The surface this antibody Fv covers on the bacterial protein Gll1679 is built from helices and adjoining loops, with acidic and basic side chains around a few hydrophobic ones. Every structure and outcome here is a model's prediction, untested by experiment.

Target: MSSFVLDCSIAICWCIEDEATPQTDALLERLRDEGAIVPPLWYFELGNVLLQAERRGRLNAAQVSARLGLIAELPISSDEGRAARALHETLLLARGEKLTLYDAAYLELAMRRALPIATKDSALRAAALRVGVDVLPP

Starting binder: VH: EVKLVESGGGLVKPGGSLKLSCAASGFTISNAVMSWVRQTADKRLEWVASIGRNGSTSYSGSVKGRFTISRDIARNILYLQMSSLRSEDTAMYYCAREGSDFVWFGYWGQGTLVTVSA VL: DVVVTQTPLSLPVSLGDQASISCRSSQSLFESRLNNNLEWYLQKPGQSPKLLIYKVSNRASGVPDRFSGSGSGTDFTLKISRVEAEDLGVYYCFQEYDGTLTFGGGTKLEIK

Computed backbone of the complex, before any changes:
């Protein structure tokens, strides 16, 4: 079903027009065709980014609602990882790669599913390369 | 090319008023979050006020109730109306525009000096 | 209110040295790594401030890779692996928390 792990940093480019690039547009088309998988925290991260965009005055409340509606129609699935193993492995990865636990959750998912990770976050991109996870856009 | 040019600074007595302008070019001012940031003589930087793309405004506690940020979209100018000025408002006032990736101050003007002195 | 404490206030270095600047916030930037509004600015003599680092660790366009940012929670660090003459000036960390925008007090990087 899913062809990559989707970091919220990429999805933001779909929600906020002036953040979009040809590379992130191509990932949206790949998402539509092949689907993506996210850790459960992804939904709260996206909601928080949109809320902050509203508070900063980049979007109004109606625009936030519209973006949430668009995201809800995309073929994004949530990971149902095993609680004990996912937490333990995620913590070890965060320590070893000097990531936040939240970044490590994305990387752990990518490693466990043997999928590339789509992210703009430079720390996460660097960690992915060190552990042999392909990064999108390349 | 994004360019920001501040003007309107000068010498003013305590309790006085002054209106700063920032002429913007290379973008439409209503398409960006705009801010005023000031720098005191000891080189400290202080955020003063911001205006969102939708026109919502926010102020630091030190200026709230005394300063008003506004813009003229047709002329592409950002303003800072300052009133009840105090000596601690003496600073170089910078106009700033947001950058990509939620950067607060991606572009800065050269500043305009405000001196509040008896 | 949020207090952002930057140390040291002055950092004398020799060219080629590593430099490290600390930024500590009285309020944690806990919650969203994508809205972690910790930025670093450099003001060279006679110039306006310019962005170096955003979202803790991301270099702005044109910023050399000898600059790196790190940290989480309340403690953040800017490192310069090999100081060059063009790196001299005053460095500021900047934080947004709950609508409040706060700069650190600045760190002057200067030649010994």
């Amino acid at each position: 079903m899913s062809s990559f792990v989707l970091d919220c940093s990429i999805a933001i480019c779909w929600c906020i027009e002036d953040e979009a690039t040809p590379q992130t547009d191509a990932l949206l088309e790949r998402l539509r065709d092949e689907g993506a998988i996210v850790p459960p925290l992804w939904y709260f991260e996206l909601g928080n980014v949109l809320l902050q965009a509203e508070r900063r005055g980049r979007l109004n409340a109606a625009q936030v609602s519209a973006r949430l509606g668009l995201i809800a129609e995309l073929p994004i699935s949530s990971d149902e990882g095993r609680a004990a193993r996912a937490l333990h492995e995620t913590l070890l990865l965060a320590r070893g790669e000097k990531l936040t636990l939240y970044d490590a959750a994305y990387l752990e998912l990518a490693m466990r599913r043997a999928l590339p990770i789509a992210t703009k976050d430079s720390a996460l991109r660097a960690a992915a390369l060190r552990v042999g996870v392909d990064v999108l856009p390349p | 090319e994004v360019k920001l040019v501040e003007s309107g600074g000068g010498l003013v007595k305590p309790g006085g008023s002054l209106k700063l302008s920032c002429a913007a070019s290379g973008f439409t001012i209503s398409n960006a979050v705009m801010s005023w940031v000031r720098q005191t003589a000891d080189k400290r930087l202080e955020w003063v006020a911001s205006i969102g793309r939708n026109g919502s405004t926010s102020y630091s506690g030190s200026v709230k109730g005394r300063f008003t940020i506004s813009r003229d979209i047709a002329r592409n100018i950002l303003y800072l109306q300052m009133s009840s000025l105090r000596s601690e408002d003496t600073a170089m006032y910078y106009c700033a525009r947001e950058g990509s990736d939620f950067v607060w101050f991606g572009y800065w003007g050269q500043g305009t000096l405000v001196t509040v002195s008896a | 209110d949020v207090v952002v404490t930057q140390t040291p206030l002055s950092l004398p270095v020799s060219l080629g040295d590593q430099a490290s600047i600390s930024c500590r916030s009285s309020q944690s930037l806990f919650e969203s790594r994508l809205n972690n509004n910790l930025e670093w600015y450099l003001q060279k003599p006679g110039q306006s401030p310019k962005l170096l680092i955003y979202k803790v660790s991301n270099r702005a366009s044109g910023v050399p890779d000898r600059f790196s940012g790190s940290g989480s929670g309340t403690d953040f660090t800017l490192k310069i692996s090999r100081v060059e003459a063009e790196d001299l000036g005053v460095y500021y960390c900047f934080q947004e928390y709950d609508g409040t925008l706060t700069f650190g007090g600045g760190t002057k990087l200067e030649i010994k």

H: and L: mark the binder's heavy and light chains, each numbered sequentially; unprefixed residues are the target's. Each mutant is made from and compared with the baseline, the best design so far.

Say we engineer H:F102→Y, L:R33→N and L:S57→P into the binder. Gain, loss, or no real change in binding? A predicted loss. In the baseline, H:F102 in CDR-H3 lies against I16, V49, A53, R56 and R58, L:R33 in CDR-L1 forms salt bridges with D7, E45 and D103, and the L:S57 backbone in CDR-L2 hydrogen-bonds to S122. The mutant cannot be placed reliably, and no single substitution can be blamed.

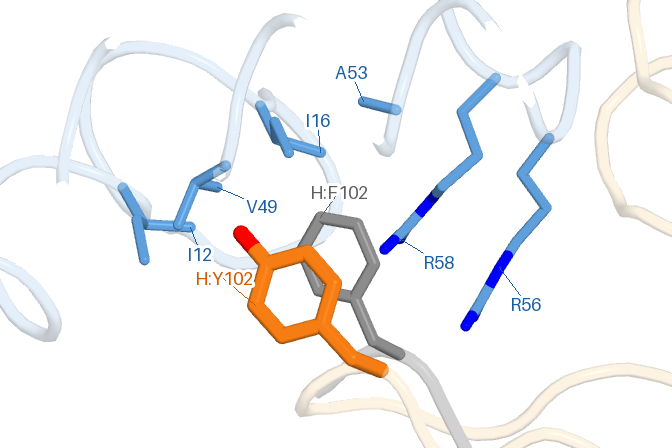
H:F102→Y near I16, V49, A53, R56 and R58, with the old side chain gray, the new one orange and target residues blue. Only one of the repeated predictions is pictured each time, with dashes for its possible hydrogen bonds; the discussion ignores those that don't recur across predictions.

Should we worry that H:F102→L might wreck binding? No, predicted binding is about unchanged. Leucine keeps the backbone hydrogen bond to R56 and the contact with R58, though it gives up the ring's other packing, and L:S57 loses its bond to S122. A smaller hydrophobic residue apparently suffices, but H:F102 stays.

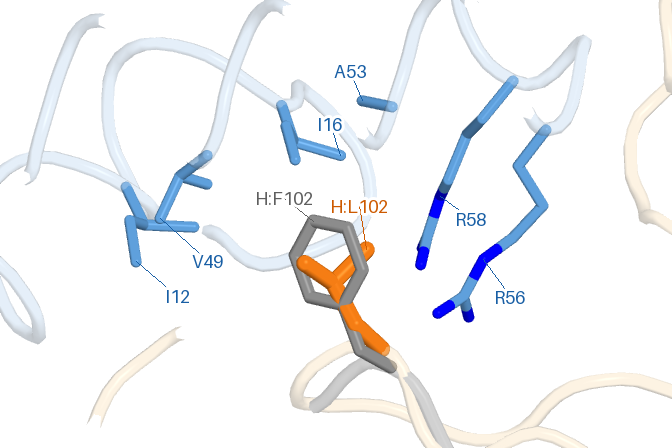
H:F102→L near I16, V49, A53, R56 and R58.

Is the mutant with H:F102→D, L:R33→A and L:N58→I worse at binding than the baseline? Yes, it is predicted to be worse, with no dependable placement. Aspartate brings charge to a partly hydrophobic site, alanine cannot form salt bridges, and isoleucine lacks the amide with which L:N58 hydrogen-bonds to S122. Their effects cannot be separated.

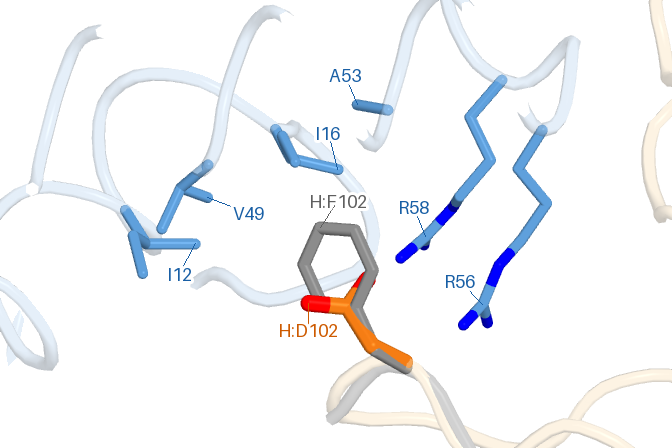
H:F102→D, overlaid on the earlier pose, near I16, V49, A53, R56 and R58.

What is the verdict on H:G52→S: tighter, looser, or the same binding? The same, as modelled. Both residues only graze R56 and G57 from CDR-H2. H:R53 and H:N54 lose their backbone hydrogen bonds to G57 while H:E98 gains a salt bridge to R56, a trade that may even out. The baseline stands.

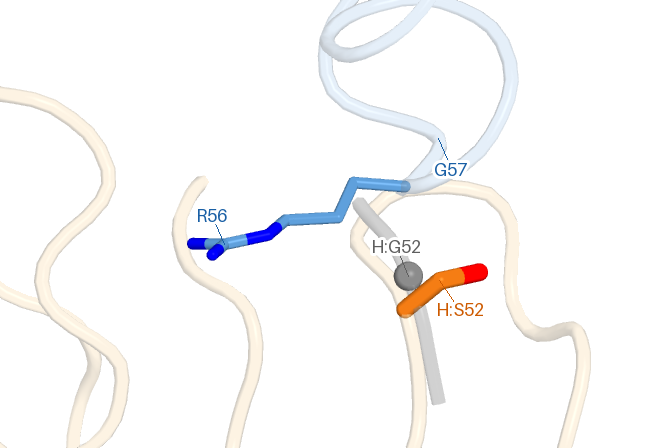
H:G52→S beside R56 and G57.

Which better describes the mutant with H:R53→Y and H:S100→G: a stronger binder than the baseline, or a weaker one? A weaker one, by prediction. In the baseline, H:R53 pairs with D18 and hydrogen-bonds to G57 backbone to backbone, while H:S100 just brushes E19. Tyrosine may fit poorly, or glycine may loosen CDR-H3, but the mutant's position is too uncertain to tell.

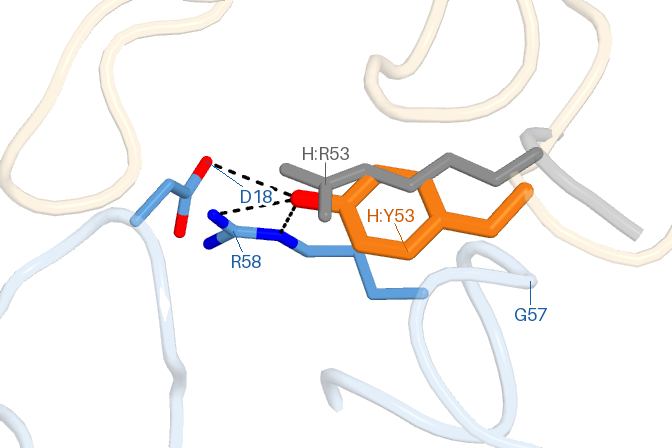
H:R53→Y near D18, G57 and R58.

Suppose we introduce H:D101→Y. Does binding gain, lose, or hold steady? It is predicted to lose. This CDR-H3 aspartate forms a salt bridge with K120 and hydrogen-bonds to E19 through its backbone. The mutant yields no trustworthy arrangement, but the result suggests that pairing with K120 outweighs the aspartate's repulsion from E19.

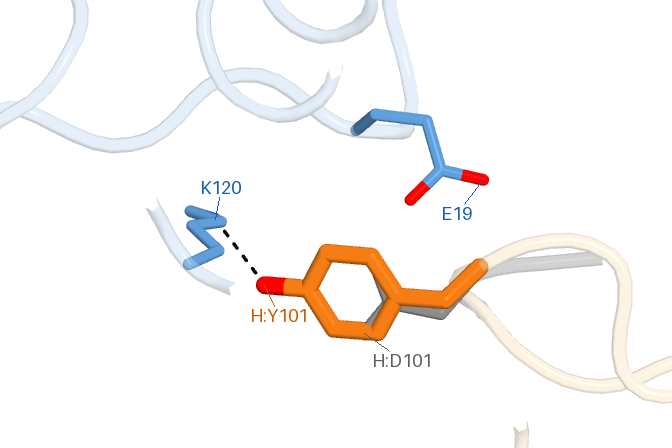
H:D101→Y near E19 and K120.

Is there reason to fear that H:S100→R will spoil binding? No, it is expected to enhance it. Where serine hardly reaches E19, arginine rests against it and hydrogen-bonds to the backbone of D18 and E19. A long, positive hydrogen-bond donor seems to suit this acidic stretch despite the nearby K120. This mutant becomes the baseline.

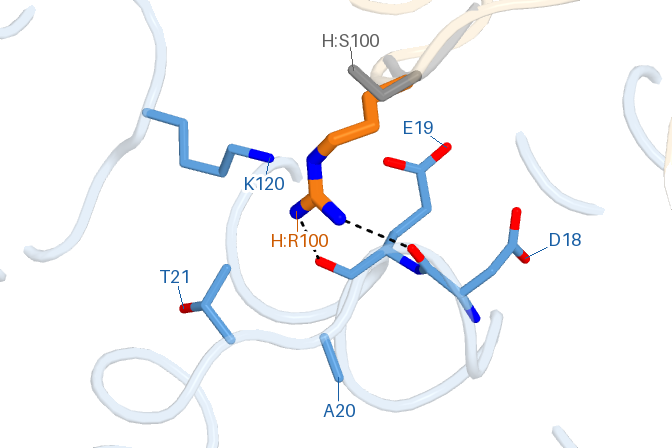
H:S100→R near D18, E19 and K120.

Does the mutant with H:A32→F, H:G52→Y and H:R53→G bind worse than the baseline? No, it is predicted to bind better. H:F32 in CDR-H1 meets D18 and R58, where alanine had no steady contact, and H:Y52 lies against R56. H:G53 gives up the D18 salt bridge and the closeness of like charges at R58, and its backbone bond moves from G57 to R56.

H:E98 and H:R100 also gain salt bridges to R56 and E19, while H:N54 and L:S57 lose hydrogen bonds. Aromatic rings plausibly suit the target's arginines better than another positive charge does, though the credit is shared. All three substitutions carry forward.

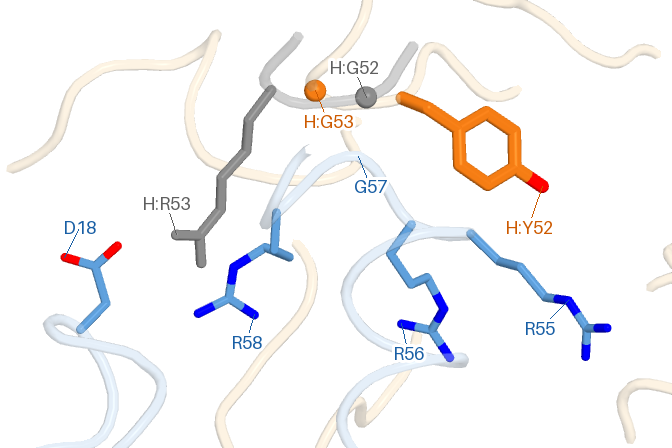
H:R53→G and H:G52→Y near D18, R56, G57 and R58.

How do H:F32→L, L:F30→V and L:N35→Y leave binding: tighter, looser, or the same? The same, in the model. H:L32 keeps R58 but loses D18, L:Y35 in CDR-L1 trades a hydrogen bond to Q52 for packing against it, and neither residue at L:30 holds a steady contact. L:R59 also loses its backbone bond to S122. These details seem negotiable, and the baseline stays.

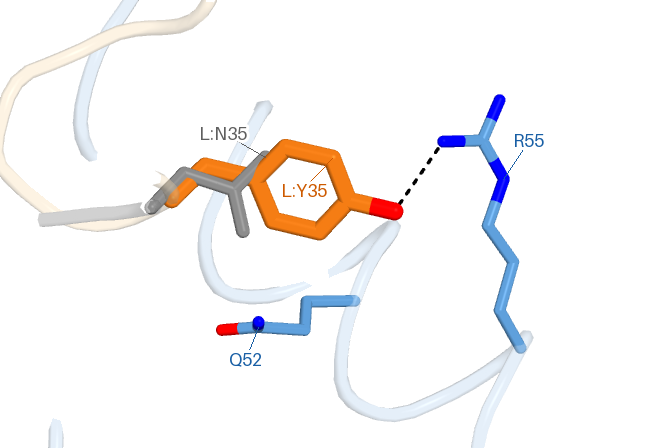
L:N35→Y near Q52 and R55.

With H:I29→N and L:R33→S, is the binder stronger or weaker than the baseline? Far stronger, the prediction says. Isoleucine has no steady contact, whereas H:N29 in CDR-H1 touches D18 and hydrogen-bonds to it, and H:N31 now meets R58. L:S33 only skims Y102, surrendering the salt bridges to D7, E45 and D103, and H:R100 loses its bridge to E19.

The amide may be a good partner for D18, or the bulky arginine may have constrained the fit; the pairing hides which matters. Those light-chain salt bridges are evidently dispensable here, so losing them need not explain the earlier setbacks. This mutant is the new baseline.

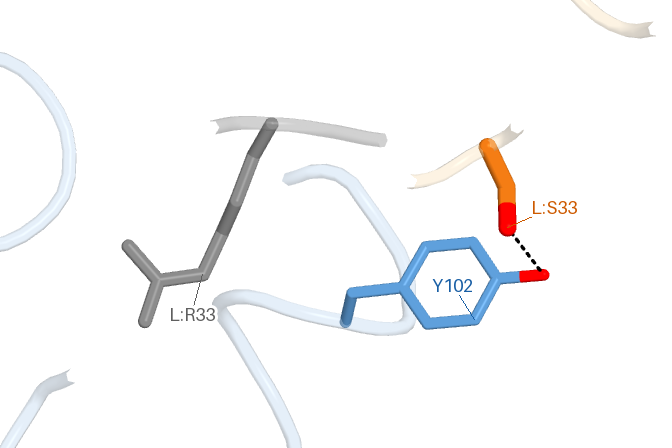
L:R33→S near Y102, with the old binder overlaid on the new pose.

Say we now make H:D101→Y and L:S33→V. Gain, loss, or no real change? A large predicted loss. Tyrosine keeps the backbone bond to E19 and both touches and hydrogen-bonds to K120, but the salt bridge is gone. Valine has no steady contact, and H:F102 slips off I12, although H:R100 regains its bridge to E19. Together with the lone H:D101→Y result, this points to a need for negative charge opposite K120, though valine may contribute.

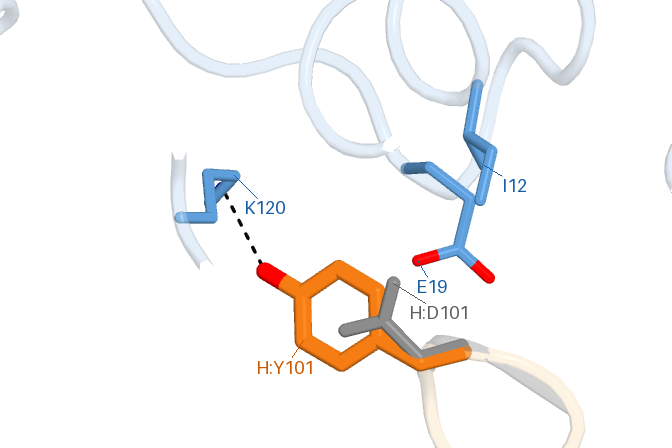
H:D101→Y near I12, E19 and K120.

Should we worry about L:E31→D with L:D98→Q? No, they seem to leave predicted binding alone. One shortens an acid in CDR-L1 and the other removes a charge in CDR-L3, but neither position steadily contacts the target before or after. Neither is kept.

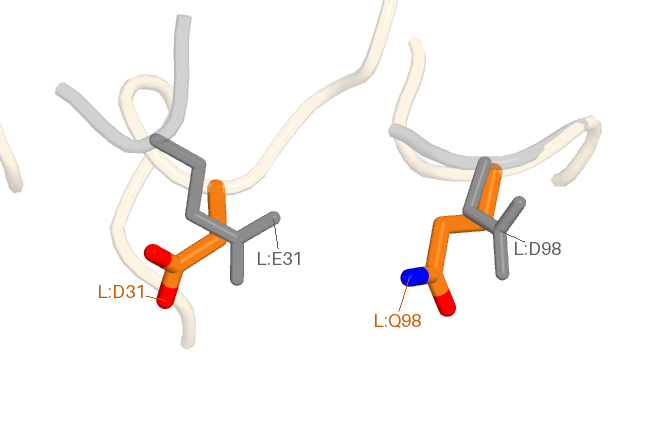
L:E31→D and L:D98→Q, with no target residue close enough to draw.

Is L:D98→Q alone worse than the baseline? No, its computed binding is equivalent. Like aspartate, glutamine finds no lasting partner on the target, so this charge appears unimportant. The baseline holds.

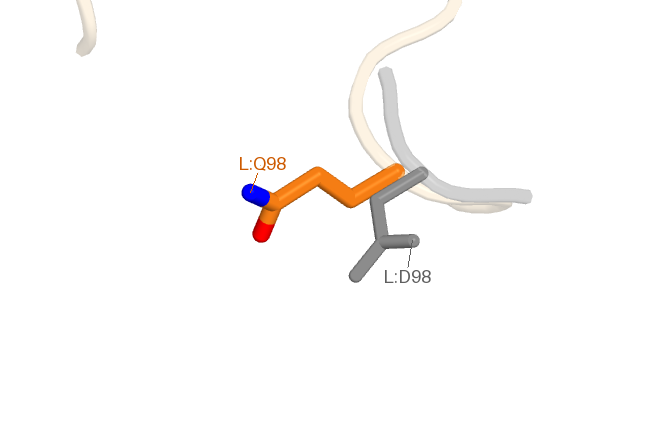
L:D98→Q, with no target residue near enough to show.

What is the verdict on H:S30→N, H:T57→I and L:E31→D: tighter, looser, or the same? The same, by prediction. These positions in CDR-H1, CDR-H2 and CDR-L1 make no steady target contact in either form, which probably explains the indifference. None is retained.

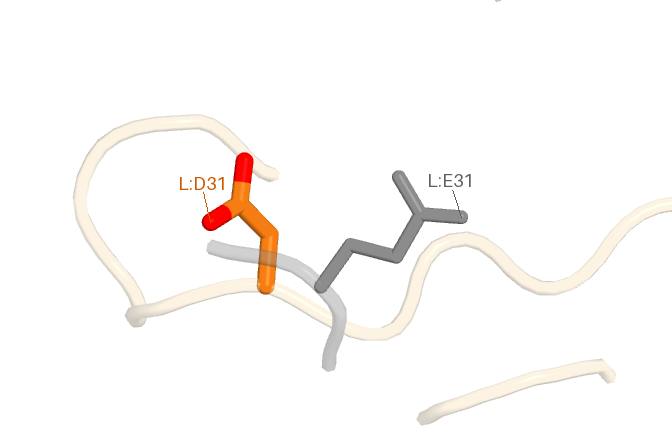
L:E31→D, with no target residue within drawing range.

The best design overall carries H:I29→N, H:A32→F, H:G52→Y, H:R53→G, H:S100→R and L:R33→S. It is predicted to bind far better than the starting binder, with a confidently modelled interface.

Its sequence: VH: EVKLVESGGGLVKPGGSLKLSCAASGFTNSNFVMSWVRQTADKRLEWVASIYGNGSTSYSGSVKGRFTISRDIARNILYLQMSSLRSEDTAMYYCAREGRDFVWFGYWGQGTLVTVSA VL: DVVVTQTPLSLPVSLGDQASISCRSSQSLFESSLNNNLEWYLQKPGQSPKLLIYKVSNRASGVPDRFSGSGSGTDFTLKISRVEAEDLGVYYCFQEYDGTLTFGGGTKLEIK

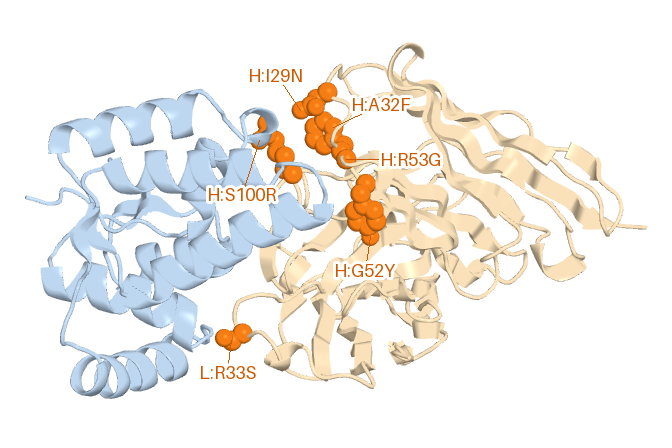
The whole final complex, with the target pale blue, the binder pale orange and side chains that differ from the start as orange spheres.

The predictions favor a binder whose heavy chain surrounds R56 and R58 with aromatic or hydrophobic side chains, at H:F32, H:V33, H:Y52 and H:W104, and pairs both arginines with the acid H:E98. H:102 suits a hydrophobic residue: phenylalanine reaches I12, I16 and A53, and leucine is tolerated in the starting design. The acidic D18 and E19 favor hydrogen-bond donors, best supported for H:R100 and suggested for H:N29, while K120 favors the acid H:D101. Small residues at H:53 and L:33 accompany gains, though neither is tested alone. The light chain adds L:L34 against E45 and N48, and L:N58 and L:R59 at S122.

The predictions argue most clearly against replacing the acid at H:101 with tyrosine and, less surely, against polar changes at H:102 or tyrosine at H:53. They offer little reward for substitutions that still leave a residue out of the target's reach.